# A minibinder and the surface of a PIN-family toxin

The target was a putative toxin-antitoxin system toxin component of the PIN family, from Anaerolineae.

Target sequence: MLKAVFDTNIFLRALINPRSRCGRLLDELATDYELVLSPPIIYEILEVLHRPKLRAKFLQITQLQIAQIITLFEQAKVVEPPELPSASRDPKDDKFLACAVHASADYLVSEDKDLLVLNPYQGIQICQPAEFINRLEAWRRENRV

Starting binder: MSEEEEKKEEEEERKEMALESLKKMEKILDNQPKISDDFARMLVVAVLKTYGLDEEVEEELVDEFMEKFEEKRSQ

The two are predicted to dock like this:
Amino acid sequence: MLKAVFDTNIFLRALINPRSRCGRLLDELATDYELVLSPPIIYEILEVLHRPKLRAKFLQITQLQIAQIITLFEQAKVVEPPELPSASRDPKDDKFLACAVHASADYLVSEDKDLLVLNPYQGIQICQPAEFINRLEAWRRENRV
Amino acid sequence: MSEEEEKKEEEEERKEMALESLKKMEKILDNQPKISDDFARMLVVAVLKTYGLDEEVEEELVDEFMEKFEEKRSQ
Repeated sequence: MLKAVFDTNIFLRALINPRSRCGRLLDELATDYELVLSPPIIYEILEVLHRPKLRAKFLQITQLQIAQIITLFEQAKVVEPPELPSASRDPKDDKFLACAVHASADYLVSEDKDLLVLNPYQGIQICQPAEFINRLEAWRRENRV
Repeated sequence: MSEEEEKKEEEEERKEMALESLKKMEKILDNQPKISDDFARMLVVAVLKTYGLDEEVEEELVDEFMEKFEEKRSQ
């Protein structure tokens, strides 16, 4: 089963629009891969959800949707990566690379150009949600037949 | 139901959801032996802030959670 790390925006986009590609990754397709998280990544997701600016944009984000995100944290593989040297142009993104390396993830899914430019990183494929979905759908077809 | 009673019922529902989320966070943190107590506290606070509880209720839940968490790690 493929192991994947998602940047924070994947979760955010899924909450904004559950019908989006990111929404499909966290619902319809969630059983087709192993989601990997780390405590710093969990903290960032929760911190972003609590920001007043974001709450104004999502007046309708319910406590149920927040609880569903926390359920995803419980179901994910949570690892504690060691501190990583700066590898990206944005130090805030180093936690995703550290998590992916420590877990030997197959994919790091992101739309962030600072991460995408590093592809491939130590055997990890860094790709956008659309490419990751294509890989999962191909895997589904192979295993259904 | 009065407006005051409706607000109180909503606050109790948010508290119940927060407690359920803390149970899930407890399982996560129990499997993270290298995480510091300070960072674990930060994660617990971050979870509770998403529910918008009264500050006094939030502080009480954080303190109760952290007391149990720290006691388990010392055994």

Every structure here was computed, and every verdict on binding came from a predicted score for the interface, not from measurement.

## The linking loop and its flanking helices

Round 1 combined I28→V and Q32→Y. In the binder's first helix, I28 lay against target F73, E74 and V78, while Q32, in the following loop, hydrogen-bonded to the target's V78 backbone and touched E80. The variant was far inferior by the score to the starting design and had no reliable pose. Lost nonpolar contact or an awkward ring could have been responsible.

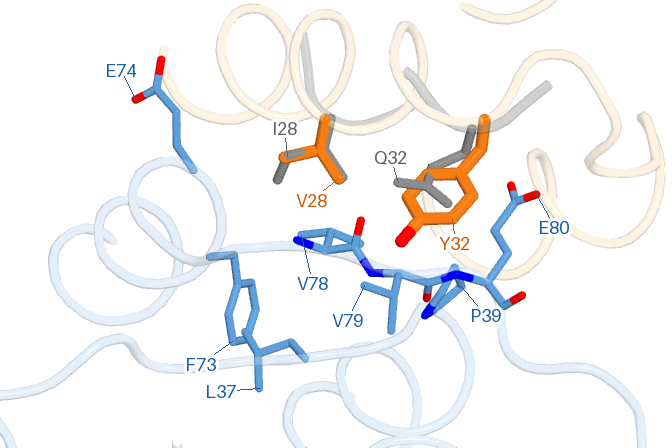
Q32→Y and I28→V overlaid on the starting pose near target F73, V78 and E80, with old side chains gray, new ones orange and target residues blue. Only one of the repeated predictions is pictured each time, with dashes for its possible hydrogen bonds; the text goes by what most predictions agree on, which may be fewer bonds.

Round 2 tried K49→Q in helix 2, where the lysine rested on target H50. By the score this was superior, and it became the incumbent. Glutamine kept the same contact, so the contacts did not explain the gain, though a neutral amide may suit a histidine neighbor better than a positive charge does.

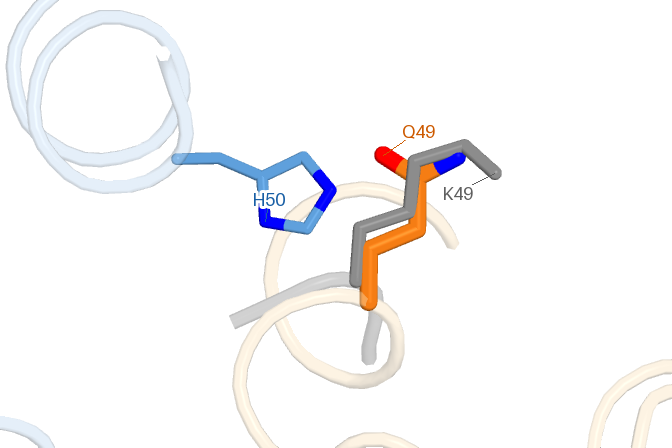
K49→Q beside target H50.

Round 3 made the mutations S21→F, K27→R and A46→E. In helix 1, S21 touched target I70 and K27 formed a salt bridge with target E74; in helix 2, A46 sat against target Y43 and L46. The score placed the result far below the incumbent, and no dependable pose emerged. Pressing glutamate against nonpolar side chains was one plausible cause, and crowding by phenylalanine another.

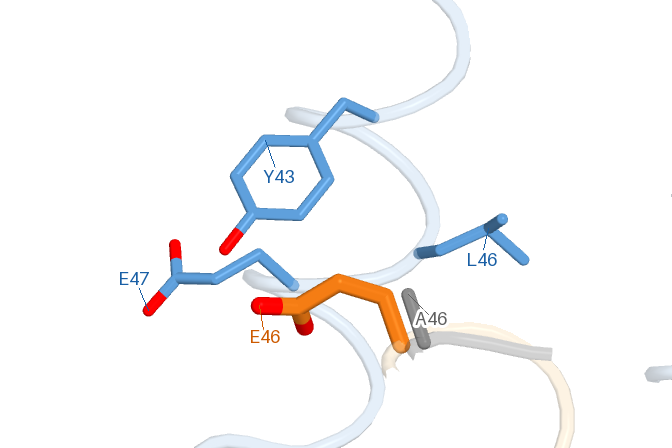
A46→E overlaid on the incumbent's pose near target Y43, L46 and E47.

Round 4 paired F39→Y with Y51→L, both in helix 2. F39 covered target P39, P40 and Y43, and Y51 leaned on target Q63. This design proved far inferior by the score. The binder's Y39 retained only P39, and L51 merely grazed Q63. Both sites lost packing, so neither mutation could be blamed alone.

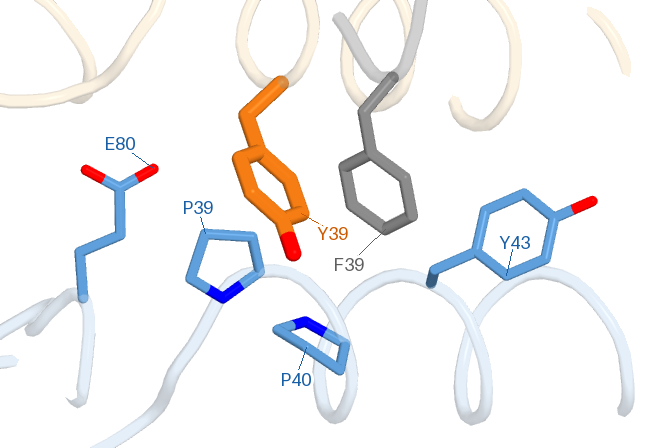
F39→Y near target P39, P40, Y43 and E80.

## Loop position 32 and the end of helix 2

Round 5 tested Q32→M. In the incumbent, this glutamine contacted target P39, V78 and E80 and hydrogen-bonded to the V78 backbone. The score was essentially unchanged, and the incumbent stayed. Methionine touched the same residues without the hydrogen bond, while binder I28 lost contact with V78. The bond therefore seemed dispensable, provided a flexible, uncharged chain filled the space.

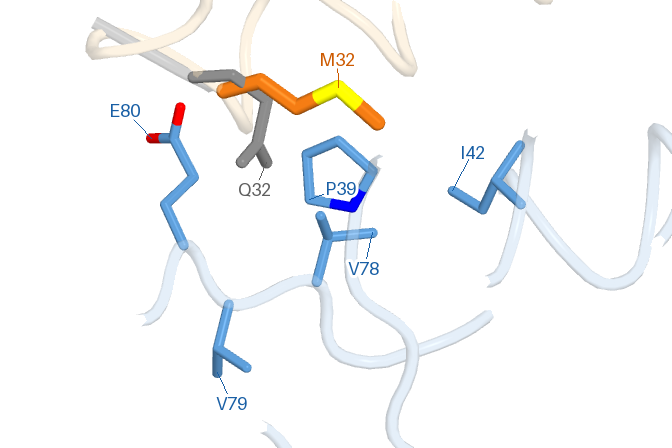
Q32→M among target P39, V78 and E80.

In round 6, Q49→N and T50→Q altered neighbors in helix 2 that touched target H50 and I66, respectively. The pair was far inferior by the score, with no credible placement on the target. Shortening one side chain while lengthening the next may have spoiled the fit.

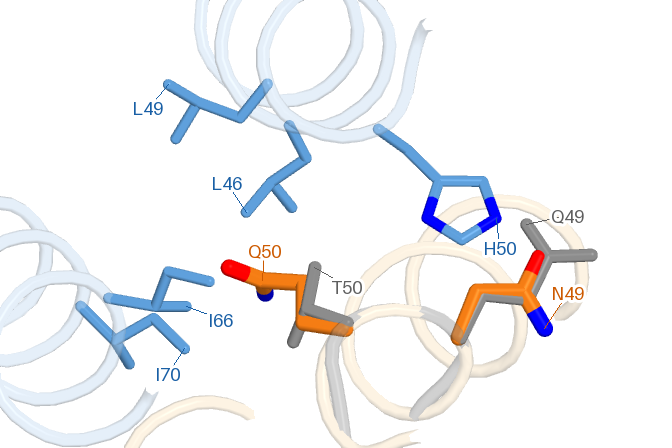
T50→Q and Q49→N overlaid on the incumbent's pose near target H50 and I66.

Round 7 brought together R14→V, K34→I and Y51→L. R14, in helix 1, and Y51 both rested on target Q63; the loop's K34 lay against target E80 and hydrogen-bonded to it through the backbone. By the score, a far inferior design resulted, and its pose was uncertain. Shorter side chains may have failed to reach Q63, and isoleucine removed a positive charge beside acidic E80.

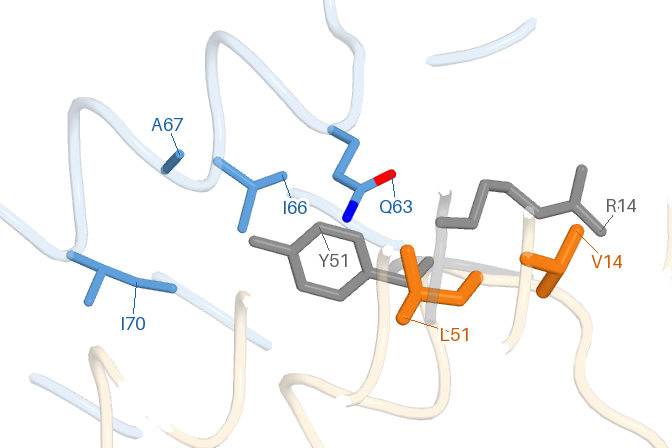
Y51→L and R14→V near target Q63, I66 and I70.

Round 8 introduced K24→Y and T50→F. K24, in helix 1, lay across target I70 and E74 and hydrogen-bonded to T71, while T50 touched target I66. The variant was far inferior by the score and could not be positioned with confidence. Either ring might have been too bulky for its site.

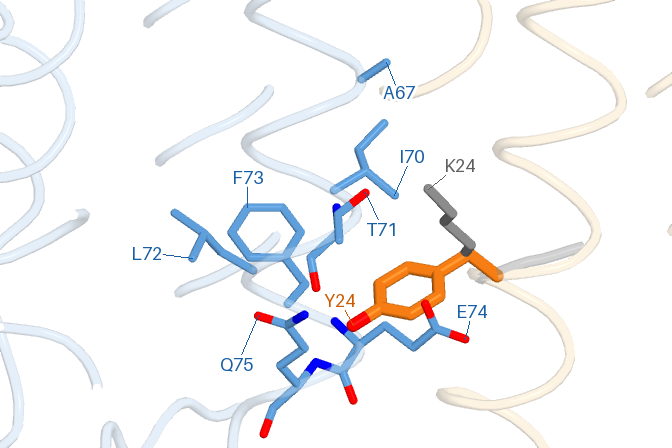
K24→Y overlaid on the incumbent's pose near target I70, T71 and E74.

Round 9 combined F39→E, T50→N and D54→F. F39 sat on target P39, P40 and Y43, T50 met target I66, and D54, in the loop after helix 2, had no consistent partner. Again the score was far inferior, and no trustworthy pose was found. Replacing a well-packed ring with a charge was a likely cause, although the other mutations could not be judged separately.

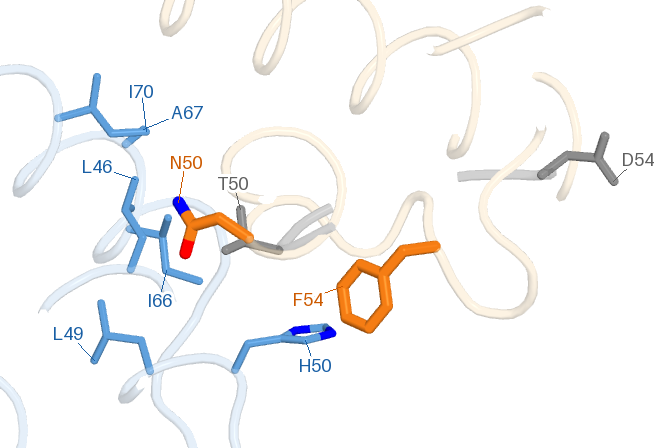
T50→N and D54→F overlaid on the incumbent's pose near target L46, H50 and I66.

## Helix 1 and the loop beyond it

Round 10 made only K24→H, replacing the lysine that spanned target I70 and E74 and bonded to T71. That mutation alone left the design far inferior by the score, without a reliable pose. Lysine offers a long nonpolar stem and a charged tip, apparently well matched to an isoleucine beside a threonine and a glutamate. Histidine, like the tyrosine of round 8, lacks that flexibility and is usually uncharged.

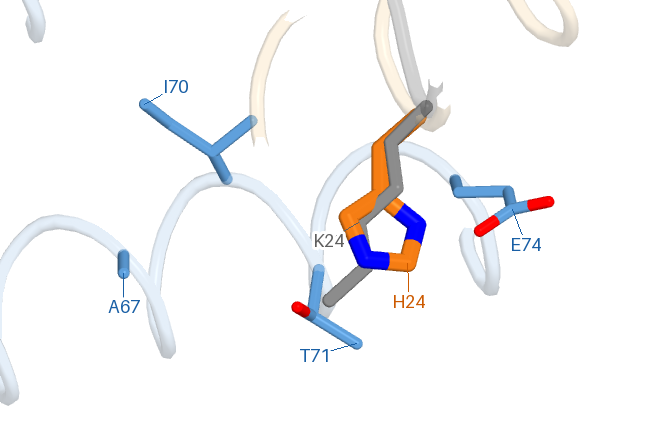
K24→H near target I70, T71 and E74.

Round 11 tried Q32→K at the loop position facing target P39, V78 and E80. The score judged it far inferior, and its placement was unresolved. Since methionine had been tolerated, losing the hydrogen bond was an unlikely explanation. More probably, a charge fitted poorly against proline and valine, even with E80 nearby.

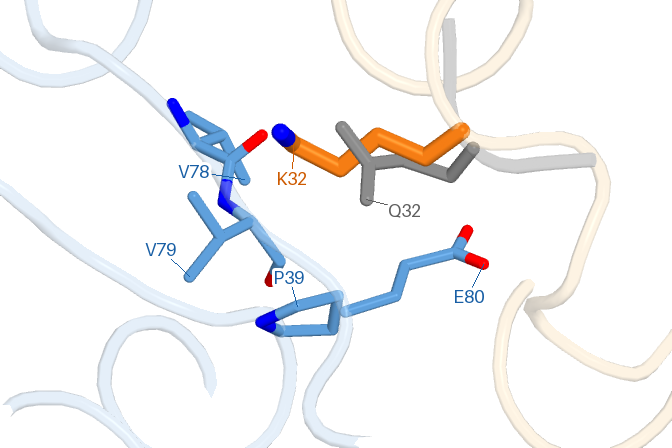
Q32→K overlaid on the incumbent's pose near target P39, V78 and E80.

Round 12 comprised S21→D, F39→L and M42→F. S21 touched target I70, F39 covered target P39, P40 and Y43, and M42, also in helix 2, lay on Y43. Far inferior by the score, this variant had no convincing pose. Aspartate beside isoleucine may have been costly, as may reshaping the packing around Y43.

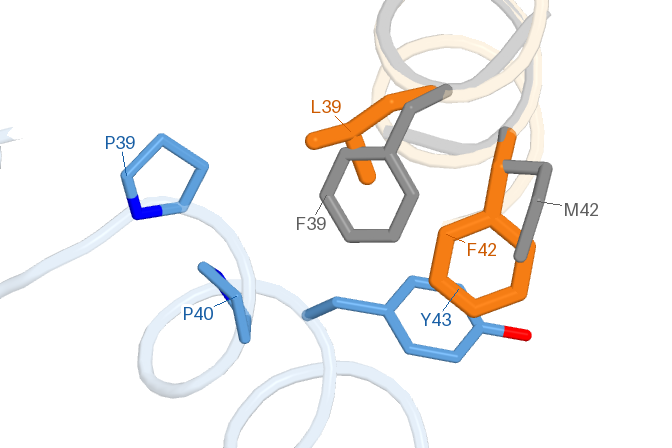
F39→L and M42→F overlaid on the incumbent's pose near target P39, P40 and Y43.

Round 13 made the mutation I35→V at a loop residue resting on target P39. The variant was about level by the score and was not carried forward. Valine still reached the proline, suggesting that isoleucine's extra carbon contributed little.

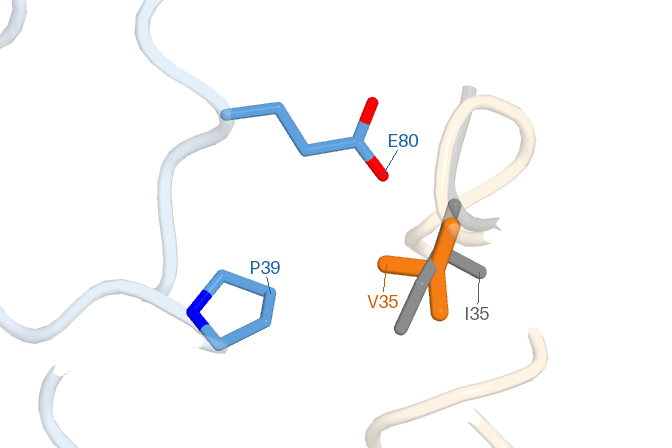
I35→V beside target P39 and E80.

Round 14 joined Q32→Y to Y51→D, changing the loop's contact with target P39, V78 and E80 and helix 2's contact with target Q63. The outcome was far inferior by the score, with no settled pose. Each position had already lost in combination with other mutations, so an oversized residue at 32 and a missing ring at 51 both remained suspects.

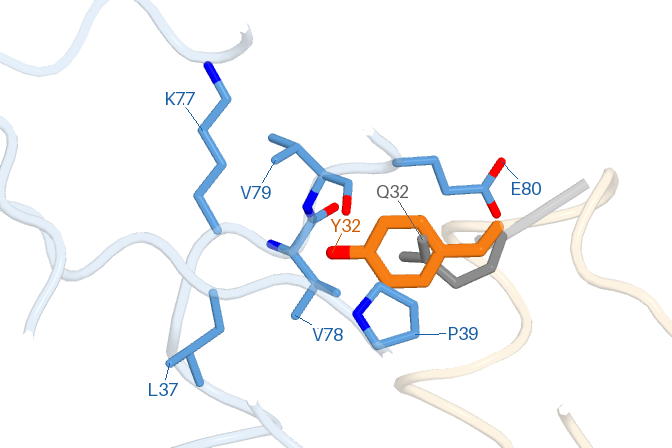
Q32→Y overlaid on the incumbent's pose near target P39, V78 and E80.

Round 15 tested R14→L, S21→R and K34→N, whose original residues contacted target Q63, I70 and E80, respectively. This combination too was far inferior by the score and lacked a dependable pose. Arginine may have been too large to fit against I70, but position 21 was never changed alone.

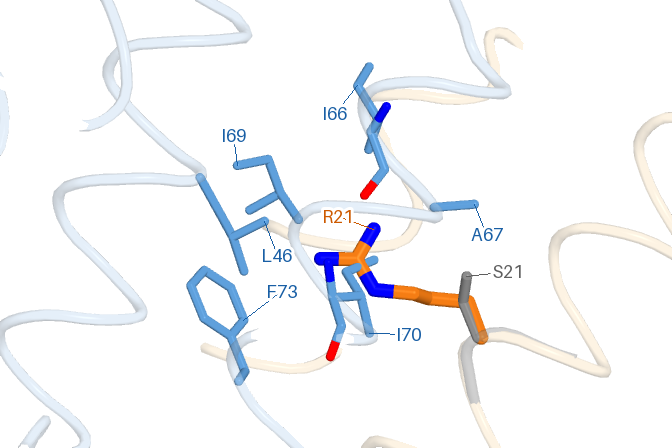
S21→R overlaid on the incumbent's pose near target I66, I70 and F73.

## The helix ends and nearby side chains

Round 16 combined M17→I, N31→K and Q32→M. In helix 1, M17 touched target Q63 and L64, and N31 only brushed target E80; Q32 contacted target P39, V78 and E80. The score rated this design superior, making it the incumbent.

Binder K31 now lay on target V78 and hydrogen-bonded to the backbone of F73, E74 and A76. M32 kept P39 and V78, I17 only grazed Q63, and binder I28 and F39 lost V78 and P40, respectively. A target helix ends near E74, and exposed carbonyl oxygens at such ends suit a positive amine. With Q32→M neutral alone, K31 was the likeliest contributor, though it was not isolated.

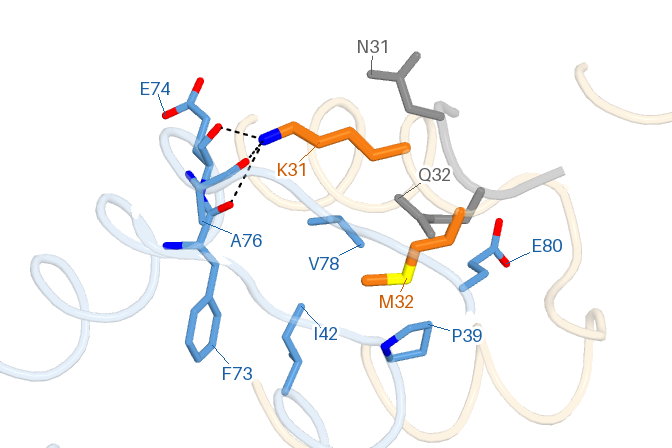
Q32→M and N31→K near target F73, E74, A76 and V78.

Round 17 paired M32→F, at the contact with target P39 and V78, with V62→L in helix 3, which had no steady target contact. The design came out far inferior by the score. F32 additionally reached target I42, V79 and E80, while L62 stayed clear. Binder T50 gained contact with target H50, and K31 lost its bond to F73. These contacts did not explain the drop; the ring may have strained the loop, or leucine may have disturbed the binder's fold.

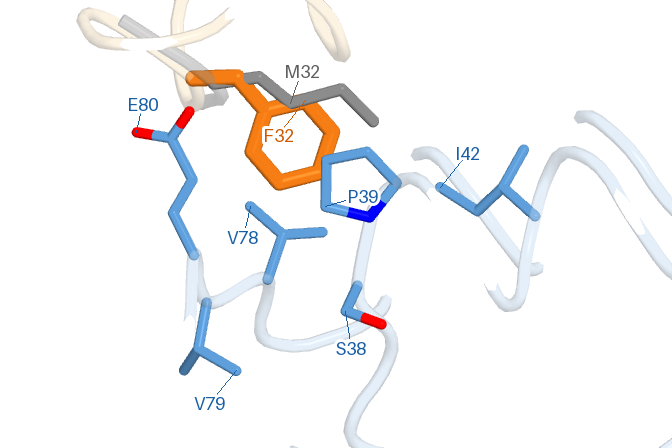
M32→F near target P39, I42, V78 and E80.

Round 18 made V47→A and T50→N in helix 2, where V47 rested on target L46 and I70 and T50 on target I66. The result was superior by the score and replaced the incumbent.

A47 barely reached its former partners, but N50 hydrogen-bonded to the backbone of target L46 and H50 and contacted L49, H50 and I66. Binder Q49 gained a hydrogen bond to target E47, M32 met E80 and F39 regained P40, while the K31–F73 bond and the I35–P39 contact disappeared. Alanine may have made room for asparagine's amide to reach the backbone. Because T50→N had also appeared in round 9's losing combination, its benefit may depend on context.

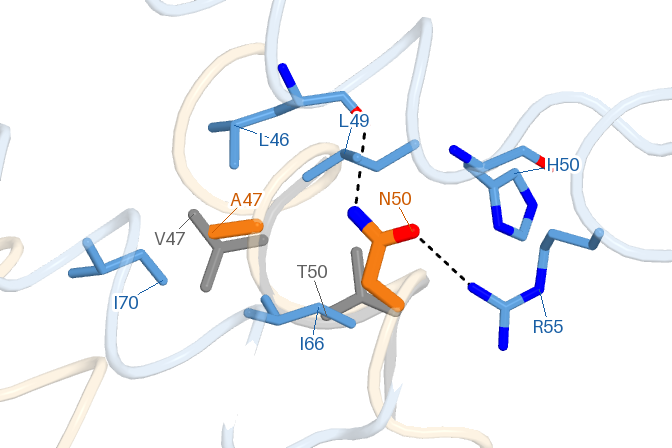
T50→N and V47→A near target L46, L49, H50 and I66.

## The interface as a whole

Round 18 gave the best design, which carried M17→I, N31→K, Q32→M, V47→A, K49→Q and T50→N. It was far superior to the start by the score, with a confidently predicted interface.

Final binder: MSEEEEKKEEEEERKEIALESLKKMEKILDKMPKISDDFARMLVVAALQNYGLDEEVEEELVDEFMEKFEEKRSQ

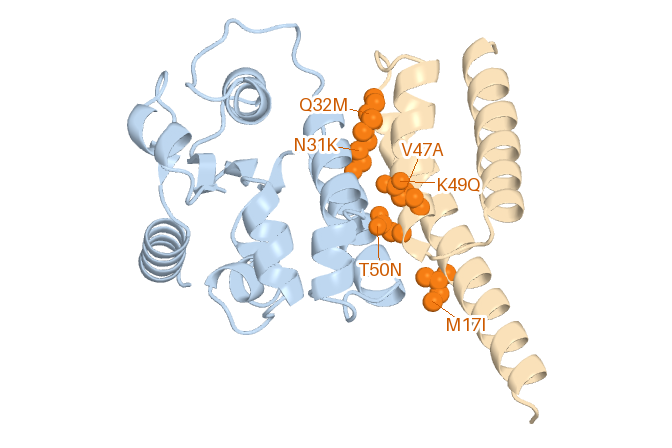
The final complex, with the target pale blue, the binder pale orange and side chains that differ from the start as orange spheres.

The predictions favored nonpolar packing on target P39, P40, I42, Y43 and L46, supplied by binder F39, M42, L43 and A46, and on target I70 and F73, supplied by M25 and I28 alongside a small S21. Binder R14, I17 and Y51 covered target Q63.

Around that packing, they favored lysines at binder positions 24, 27 and 31, serving target T71, E74 and the adjacent backbone, with K24 the most directly tested. Near target E47 and H50, they preferred neutral amides: Q49, and N50 together with A47. The binder's loop held target E80 through backbone hydrogen bonds from positions 34 and 35, and accepted glutamine or methionine at 32 and isoleucine or valine at 35.

The clearest predicted liabilities were histidine at binder position 24 and lysine at 32. On weaker evidence from combined mutations, the predictions also favored keeping F39 and Y51, and avoiding rings at 32 and large or charged residues at 21 and 46.